A binder for the putative Mog1 protein of Sarcocystidae faces a problem of mixed chemistry. The site sets methionines and other nonpolar side chains among charged and polar ones. Covering the nonpolar groups releases water favorably, but any polar group buried along with them needs a new partner.

The target sequence is: MVRVPLFGGAMACQLPDTFKDVSTIRQVPDNQEVFMDMSSERSVVIEIVEYQENVSDGDASRFFFCDLAKENGATDAQLSSSFIWKDEPRIPISERHVVIVAKGVQQLRQDGTKRVPVEMAIIRVPGHNAEILISLYGEPSDGEPDASKVDAEDSVVFEQLIGAFVITDYSLFV

The starting design, a 67-residue minibinder, is: MKIKRRVVKSEEDFKEFLKEIIESGDPPDEIVDEDGEPLMSPEDFLRFLLFNDEGKKVAKELLKRAQ

Folding the sequences together gives this model.
């Protein structure tokens, strides 16, 4: 795991050193950071969007997981679990954020035979009118994953990625 | 932002296009047909690079060269 600067250094996370920045080979949207693992079929997308004030924390996992599926052009999506991973109510309202986790699968492959595991963190920063969406796309499989077949390495990478995530410059937000 | 477009006429032309971008290191933003109608938006092409087996191979080859 290495420290990875995001959005010009205003944020940072950690990824295995085998993940490479796709922006080095093509333009990505200014609100996104995109990484591909050179040693596996995994990828990570980090996106900043406007805060969705009409979406409660309790509904956020369904809302953003389904919205991601639509943006990905997924032909099917199934949310398997969600929970609040981190809540910091003790900090000032302008810097308060909630980390919500959504886990499931999306049908992202053109042949329709393999499903892609998706682990998503929704970092809600209402004081700065922002949501930071962090998605880890795992190894495609021929069937629907279940809890007994969840790839433990994917979960470790995801937890380390979001556990190390930090915002160091809030002036990034408009 | 300036959108770079590539016209693709067939599946054979698409395969040749993939070879071209590996050799040049300069992929387009979107793919259109001969009439200018979208075949792949910038987002579609990014999803192709991330999730399609051929697209991943192209992306990884380009990433190796960018190092």
């Amino acid at each position: 795991m290495v420290r990875v600067p995001l959005f010009g250094g205003a944020m940072a996370c950690q990824l295995p050193d085998t993940f490479k920045d796709v922006s080095t080979i093509r333009q990505v949207p200014d609100n996104q950071e995109v990484f591909m693992d050179m040693s596996s079929e995994r990828s990570v997308v980090i996106e900043i969007v406007e805060y969705q004030e009409n979406v409660s924390d309790g509904d956020a996992s369904r809302f953003f997981f389904c919205d991601l599926a639509k943006e990905n052009g997924a032909t099917d999506a199934q949310l398997s679990s969600s929970f609040i991973w981190k809540d910091e109510p003790r900090i000032p309202i302008s810097e308060r954020h909630v980390v919500i986790v959504a886990k499931g699968v999306q049908q992202l492959r053109q042949d329709g035979t393999k499903r892609v595991p998706v682990e998503m963190a929704i970092i809600r920063v209402p004081g700065h009118n922002a949501e930071i969406l962090i998605s880890l796309y795992g190894e495609p499989s021929d069937g629907e994953p279940d809890a007994s077949k969840v790839d433990a390495e994917d979960s470790v990478v995801f937890e380390q990625l979001i556990g190390a995530f930090v915002i160091t410059d809030y002036s990034l937000f408009v | 932002m300036k959108i770079k477009r590539r016209v693709v006429k067939s599946e054979e032309d698409f395969k040749e296009f993939l070879k071209e971008i590996i050799e040049s290191g300069d992929p387009p933003d979107e793919i259109v047909d001969e009439d200018g109608e979208p075949l792949m938006s910038p987002e579609d092409f990014l999803r192709f690079l991330l999730f399609n087996d051929e697209g991943k191979k192209v992306a990884k080859e380009l990433l190796k060269r960018a190092q």

All structures here are computed, so every effect on binding is a prediction rather than a measurement.

At the outset, the binder's second helix lays L46 and L50 against target V34, and F51 against target L108 and Y137. Its third helix covers target I25, M36 and M38, while binder K56 and K60 form salt bridges with target E41. Each step mutates the working design, meaning the best binder so far.

Step 1 combines D29R, F45E and K56H, with no predicted change in affinity. On the second helix, E45 gains a salt bridge with target R26, but binder P42 and L46 lose their contacts with that arginine. On the third, H56 replaces the salt bridge to target E41 with a hydrogen bond. The gains and losses may cancel, and the starting design stays.

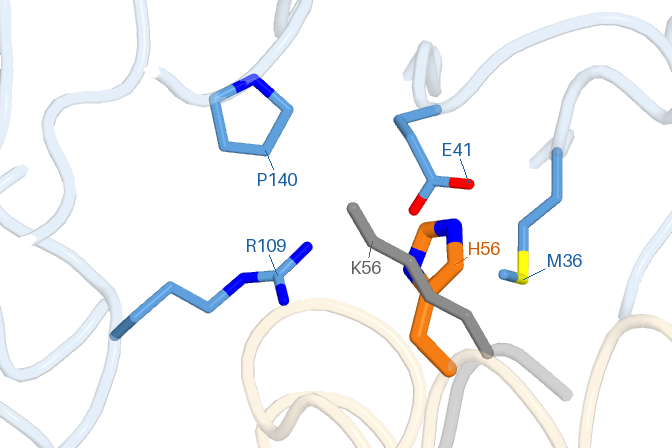
K56H beside target M36 and E41, with the old side chain gray, the new one orange and target residues blue. The close-ups each come from a single predicted structure, whose polar contacts are dashed; the text counts only contacts that most of the models share.

With P42E and R47H in place in step 2, the binder is predicted to match the working design. Binder position 42 bonds to target R26 through its backbone, which glutamate does just as proline did. H47 gives up the arginine's hydrogen bond to the backbone of target E71, at no evident net cost. Neither mutation is kept.

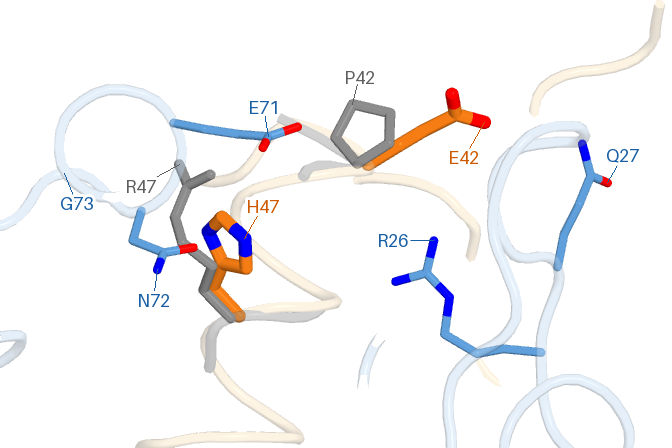
P42E and R47H near target R26, E71 and N72.

Relative to the working design, step 3's L46Q, L50V and L62S are expected to bind far worse. The three leucines cover target R26, V34, M36 and I25, and without them the binder cannot be placed reliably. Loss of nonpolar surface is a plausible cause, though no single mutation can be blamed.

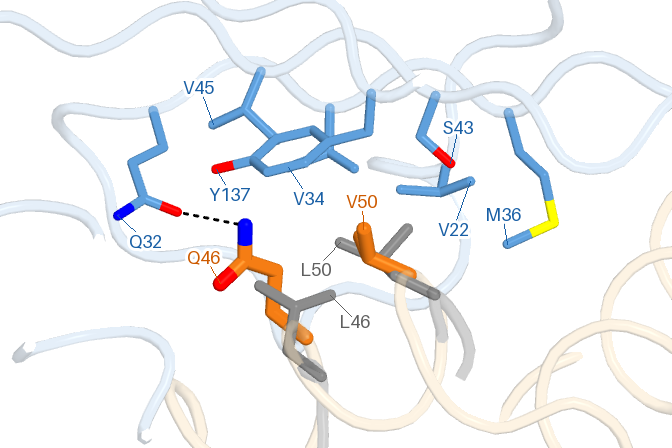
L46Q and L50V with target Q32, V34 and M36.

Step 4, comprising D29F, L62M and Q67H, leaves computed affinity about the same and is set aside. M62 rests on target I25 as leucine did, consistent with one flexible hydrophobe standing in for another. The two loop positions make little contact before or after.

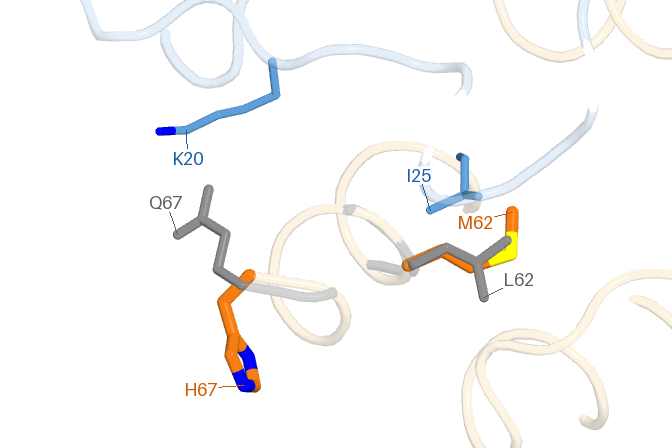
L62M and Q67H near target K20 and I25.

With step 5's E43Q, L46Q and R47E on the second helix, the modeled binder outbinds the working design. Q46 exchanges nonpolar packing for hydrogen bonds to target R26 and Q32. Q43 only grazes the target, and E47 loses the bond to the backbone of target E71. The new hydrogen bonds may explain the gain, but the mutations are not separated. All three carry forward.

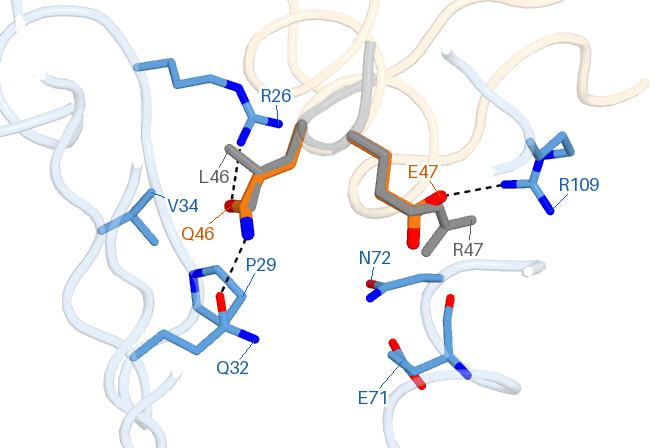
L46Q and R47E among target R26, Q32, V34, E71 and N72.

Against this new working design, step 6's F51Y, K56R and L62F are predicted to bind far worse, and no dependable complex emerges. Each enlarges a side chain already in contact: F51 with target L108 and Y137, K56 with target M36 and E41, and L62 with target I25. Crowding, or burial of the tyrosine hydroxyl, could be responsible.

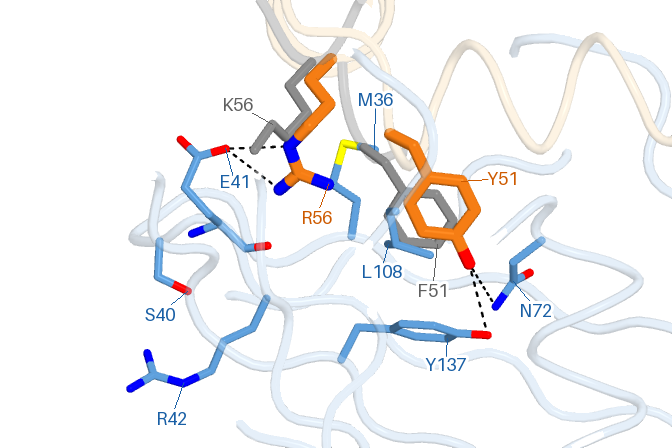
F51Y and K56R with target M36, E41, L108 and Y137.

Step 7 introduces D44E, N52D and K56R, for a loss in predicted affinity. Binder position 44 loses a salt bridge to target R109, and position 52 a hydrogen bond to the backbone of target Q110. R56 still pairs with target E41 but leaves target M36, while binder K60 loses its own bridge. Even conservative exchanges can evidently upset contacts that depend on reach and geometry.

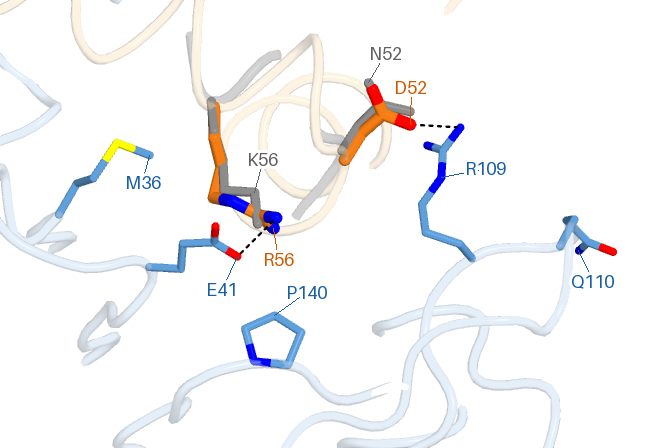
K56R and N52D near target M36, E41, R109 and Q110.

With M1G in step 8, the binder is expected to match the working design. Neither residue holds a stable contact from this terminal position, and methionine stays.

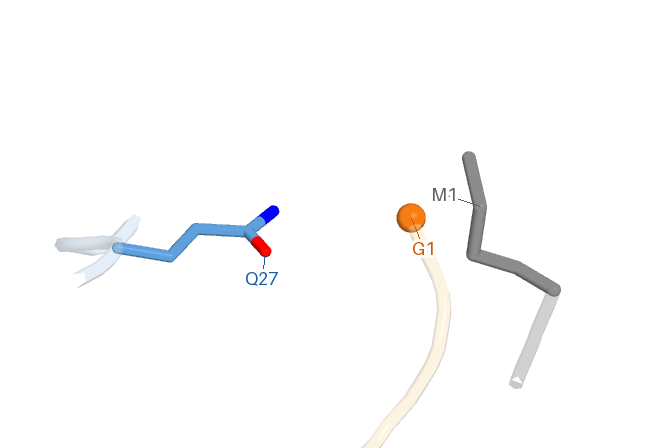
M1G near target Q27, with the old binder laid onto the new pose.

Compared with the working design, step 9's L63Y binds far worse in the prediction. From the third helix, leucine nestles among target K20, I25, M36 and M38, whereas tyrosine retains only K20 and M38. Because this mutation stands alone, it gives direct evidence that the position matters. The long, flat ring probably fits poorly where a compact, branched side chain sits well.

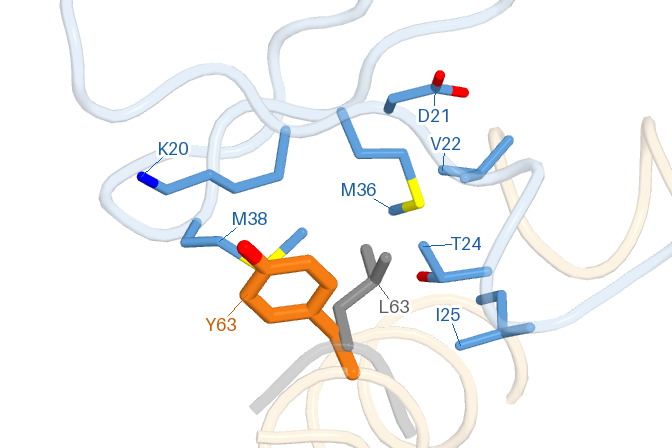
L63Y among target K20, I25, M36 and M38.

Step 10 brings G25I, K56I and K60F, and a large loss in computed affinity. The variant has no trustworthy placement, so its contacts cannot be read. Binder G25 has no lasting contact to lose, but both lysines lay their hydrocarbon stems on target M36 and pair their charges with target E41. Nonpolar replacements can supply only the first function, which may account for the loss.

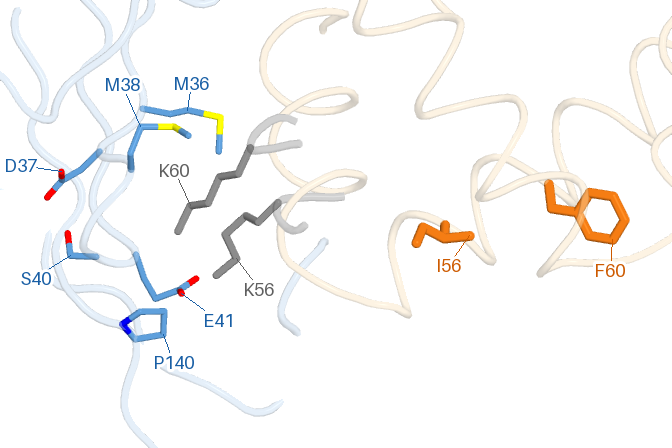
K60F and K56I near target M36, M38 and E41, with the variant laid onto the earlier design's pose.

With P27V in step 11, the binder is predicted to outbind the working design. The loop proline merely brushes target I25 and R26, while valine settles against R26. Arginine offers packing surface as well as charge, and removing the proline ring may also let the loop adjust. V27 is kept.

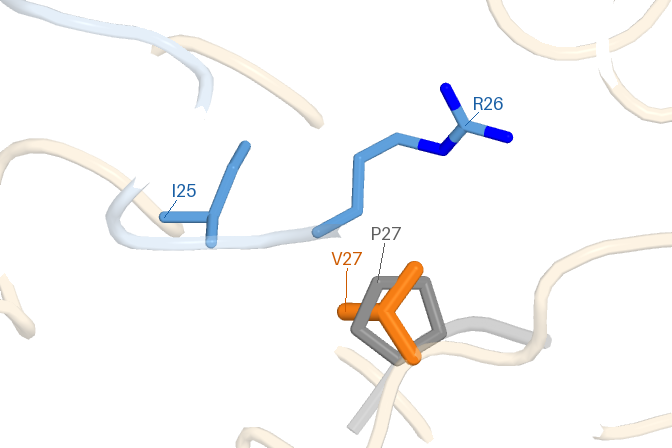
P27V beside target I25 and R26.

Relative to that design, step 12's K2E is expected to bind about the same. Reversing this charge near the binder's amino terminus yields only a glancing contact with target Q27, and the working design is unchanged.

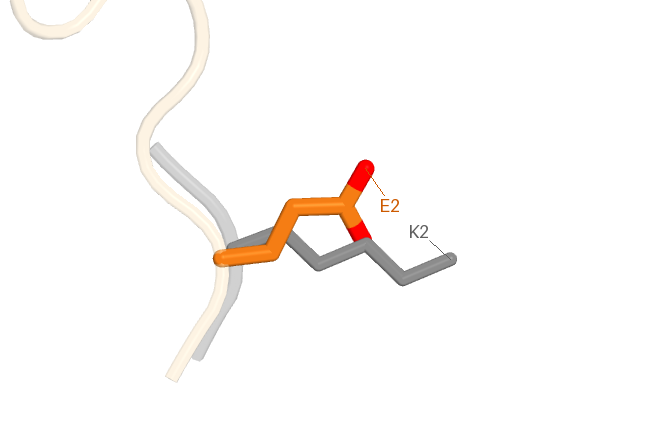
K2E, with no target residue close enough to be drawn.

Step 13, D29G, lowers predicted affinity. In the working design, the backbone of loop residue D29 now hydrogen bonds to target R26, and glycine loses that contact. Glycine has the same backbone groups, so its flexibility may be at fault. The replacements tolerated in steps 1 and 4 come from a design with no such bond to lose.

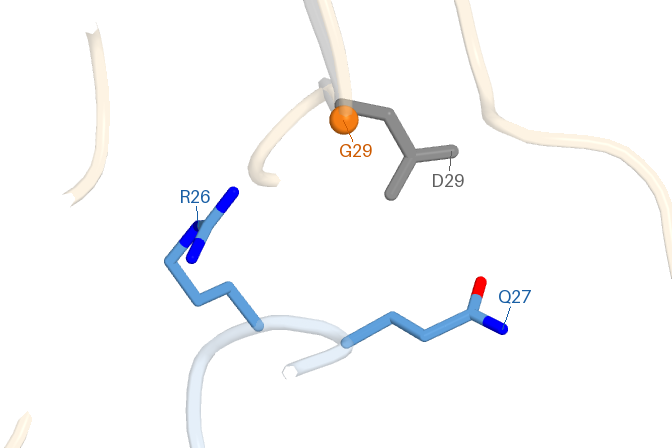
D29G near target R26 and Q27.

With V27I, Q46L and E47R in step 14, the modeled binder underperforms the working design. I27 still lies against target R26. L46 trades two hydrogen bonds for packing on target V34, and R47 trades a salt bridge with target R109 for bonds to the backbone of target E71 and N72. Binder D29 and N52 also lose hydrogen bonds, while contacts around target R109 rearrange. No single cause stands out.

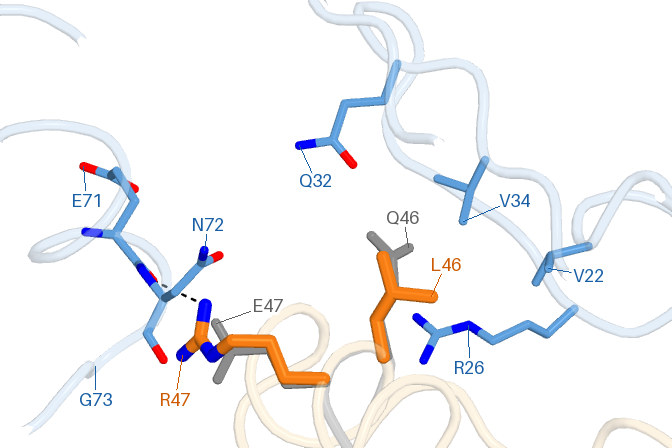
Q46L and E47R among target R26, Q32, V34, E71 and N72.

Set against the working design, step 15's D29E and Q43S are predicted to bind worse. E29 keeps the charge but loses the backbone bond to target R26, and S43 gives up faint contacts with target Q32 and E71. Together with step 13, this suggests that aspartate helps shape the loop, although the serine may contribute to the loss.

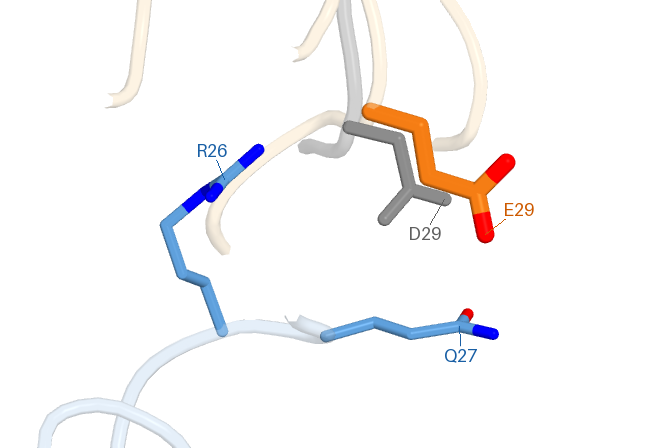
D29E near target R26 and Q27.

Step 16 joins K2E, Q46L and E47R, giving a gain in predicted affinity. The backbone of E2 bonds to target Q27, and L46 rests on target V34. R47 engages target E71 and N72 through packing and hydrogen bonds, and adds a salt bridge to E71. Binder L49 regains target R26, although binder D29 and N52 again lose their bonds. K2E alone is neutral, and the other two mutations fare worse alongside V27I, so the benefit seems to depend on the combination. All three are adopted.

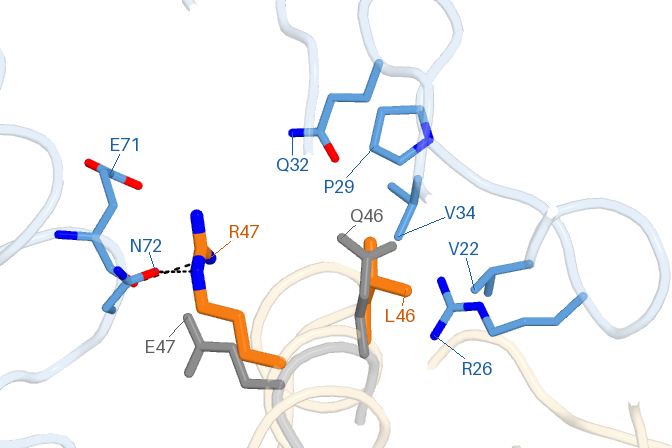
Q46L and E47R with target V22, R26, V34, E71 and N72.

With S24T and G25K in step 17, the binder is expected to outbind the working design, and both are kept. They sit where the first helix runs into a loop, and neither position holds a stable target contact before or after. Elsewhere, binder D53 loses a salt bridge to target R109, and binder K64 leaves target M38. The contacts do not explain this gain.

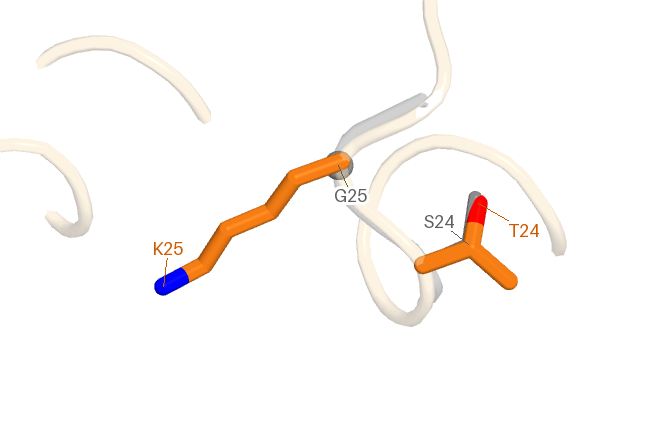
S24T and G25K, with no target residue close enough to be drawn.

The result is the best design overall. It carries K2E, S24T, G25K, P27V and E43Q, has a confidently modeled interface, and is predicted to bind far better than the start.

Its sequence is: MEIKRRVVKSEEDFKEFLKEIIETKDVPDEIVDEDGEPLMSPQDFLRFLLFNDEGKKVAKELLKRAQ

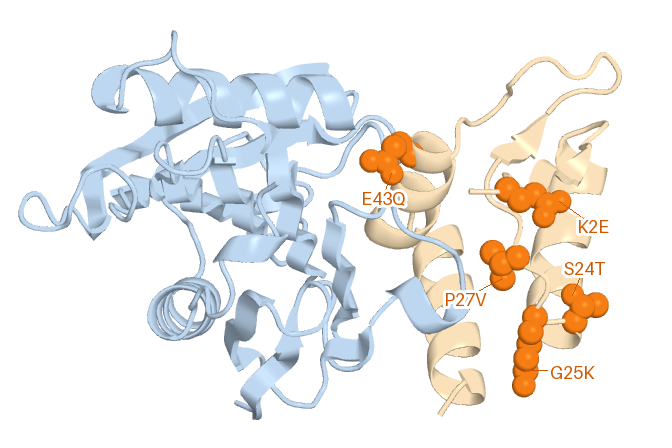
The final complex, with the target pale blue, the binder pale orange and side chains that differ from the start as orange spheres.

For this target, the predictions favor a closely fitted nonpolar core: binder L50 on target V34 and M36, binder F51 on target L108 and Y137, and binder L63 among target I25, M36 and M38. Leucine or methionine serves at binder position 62, and lysines at 56 and 60 combine packing with salt bridges to target E41. At the rim, they favor binder V27 against target R26 and binder D29 beside target R26 and Q27. Binder positions 46 and 47 accept glutamine with glutamate or leucine with arginine, the latter pair being preferred in the company of E2. They disfavor tyrosine at 63 and glycine at 29, as well as combinations that strip the core leucines, enlarge several packed side chains at once, or remove both lysine charges.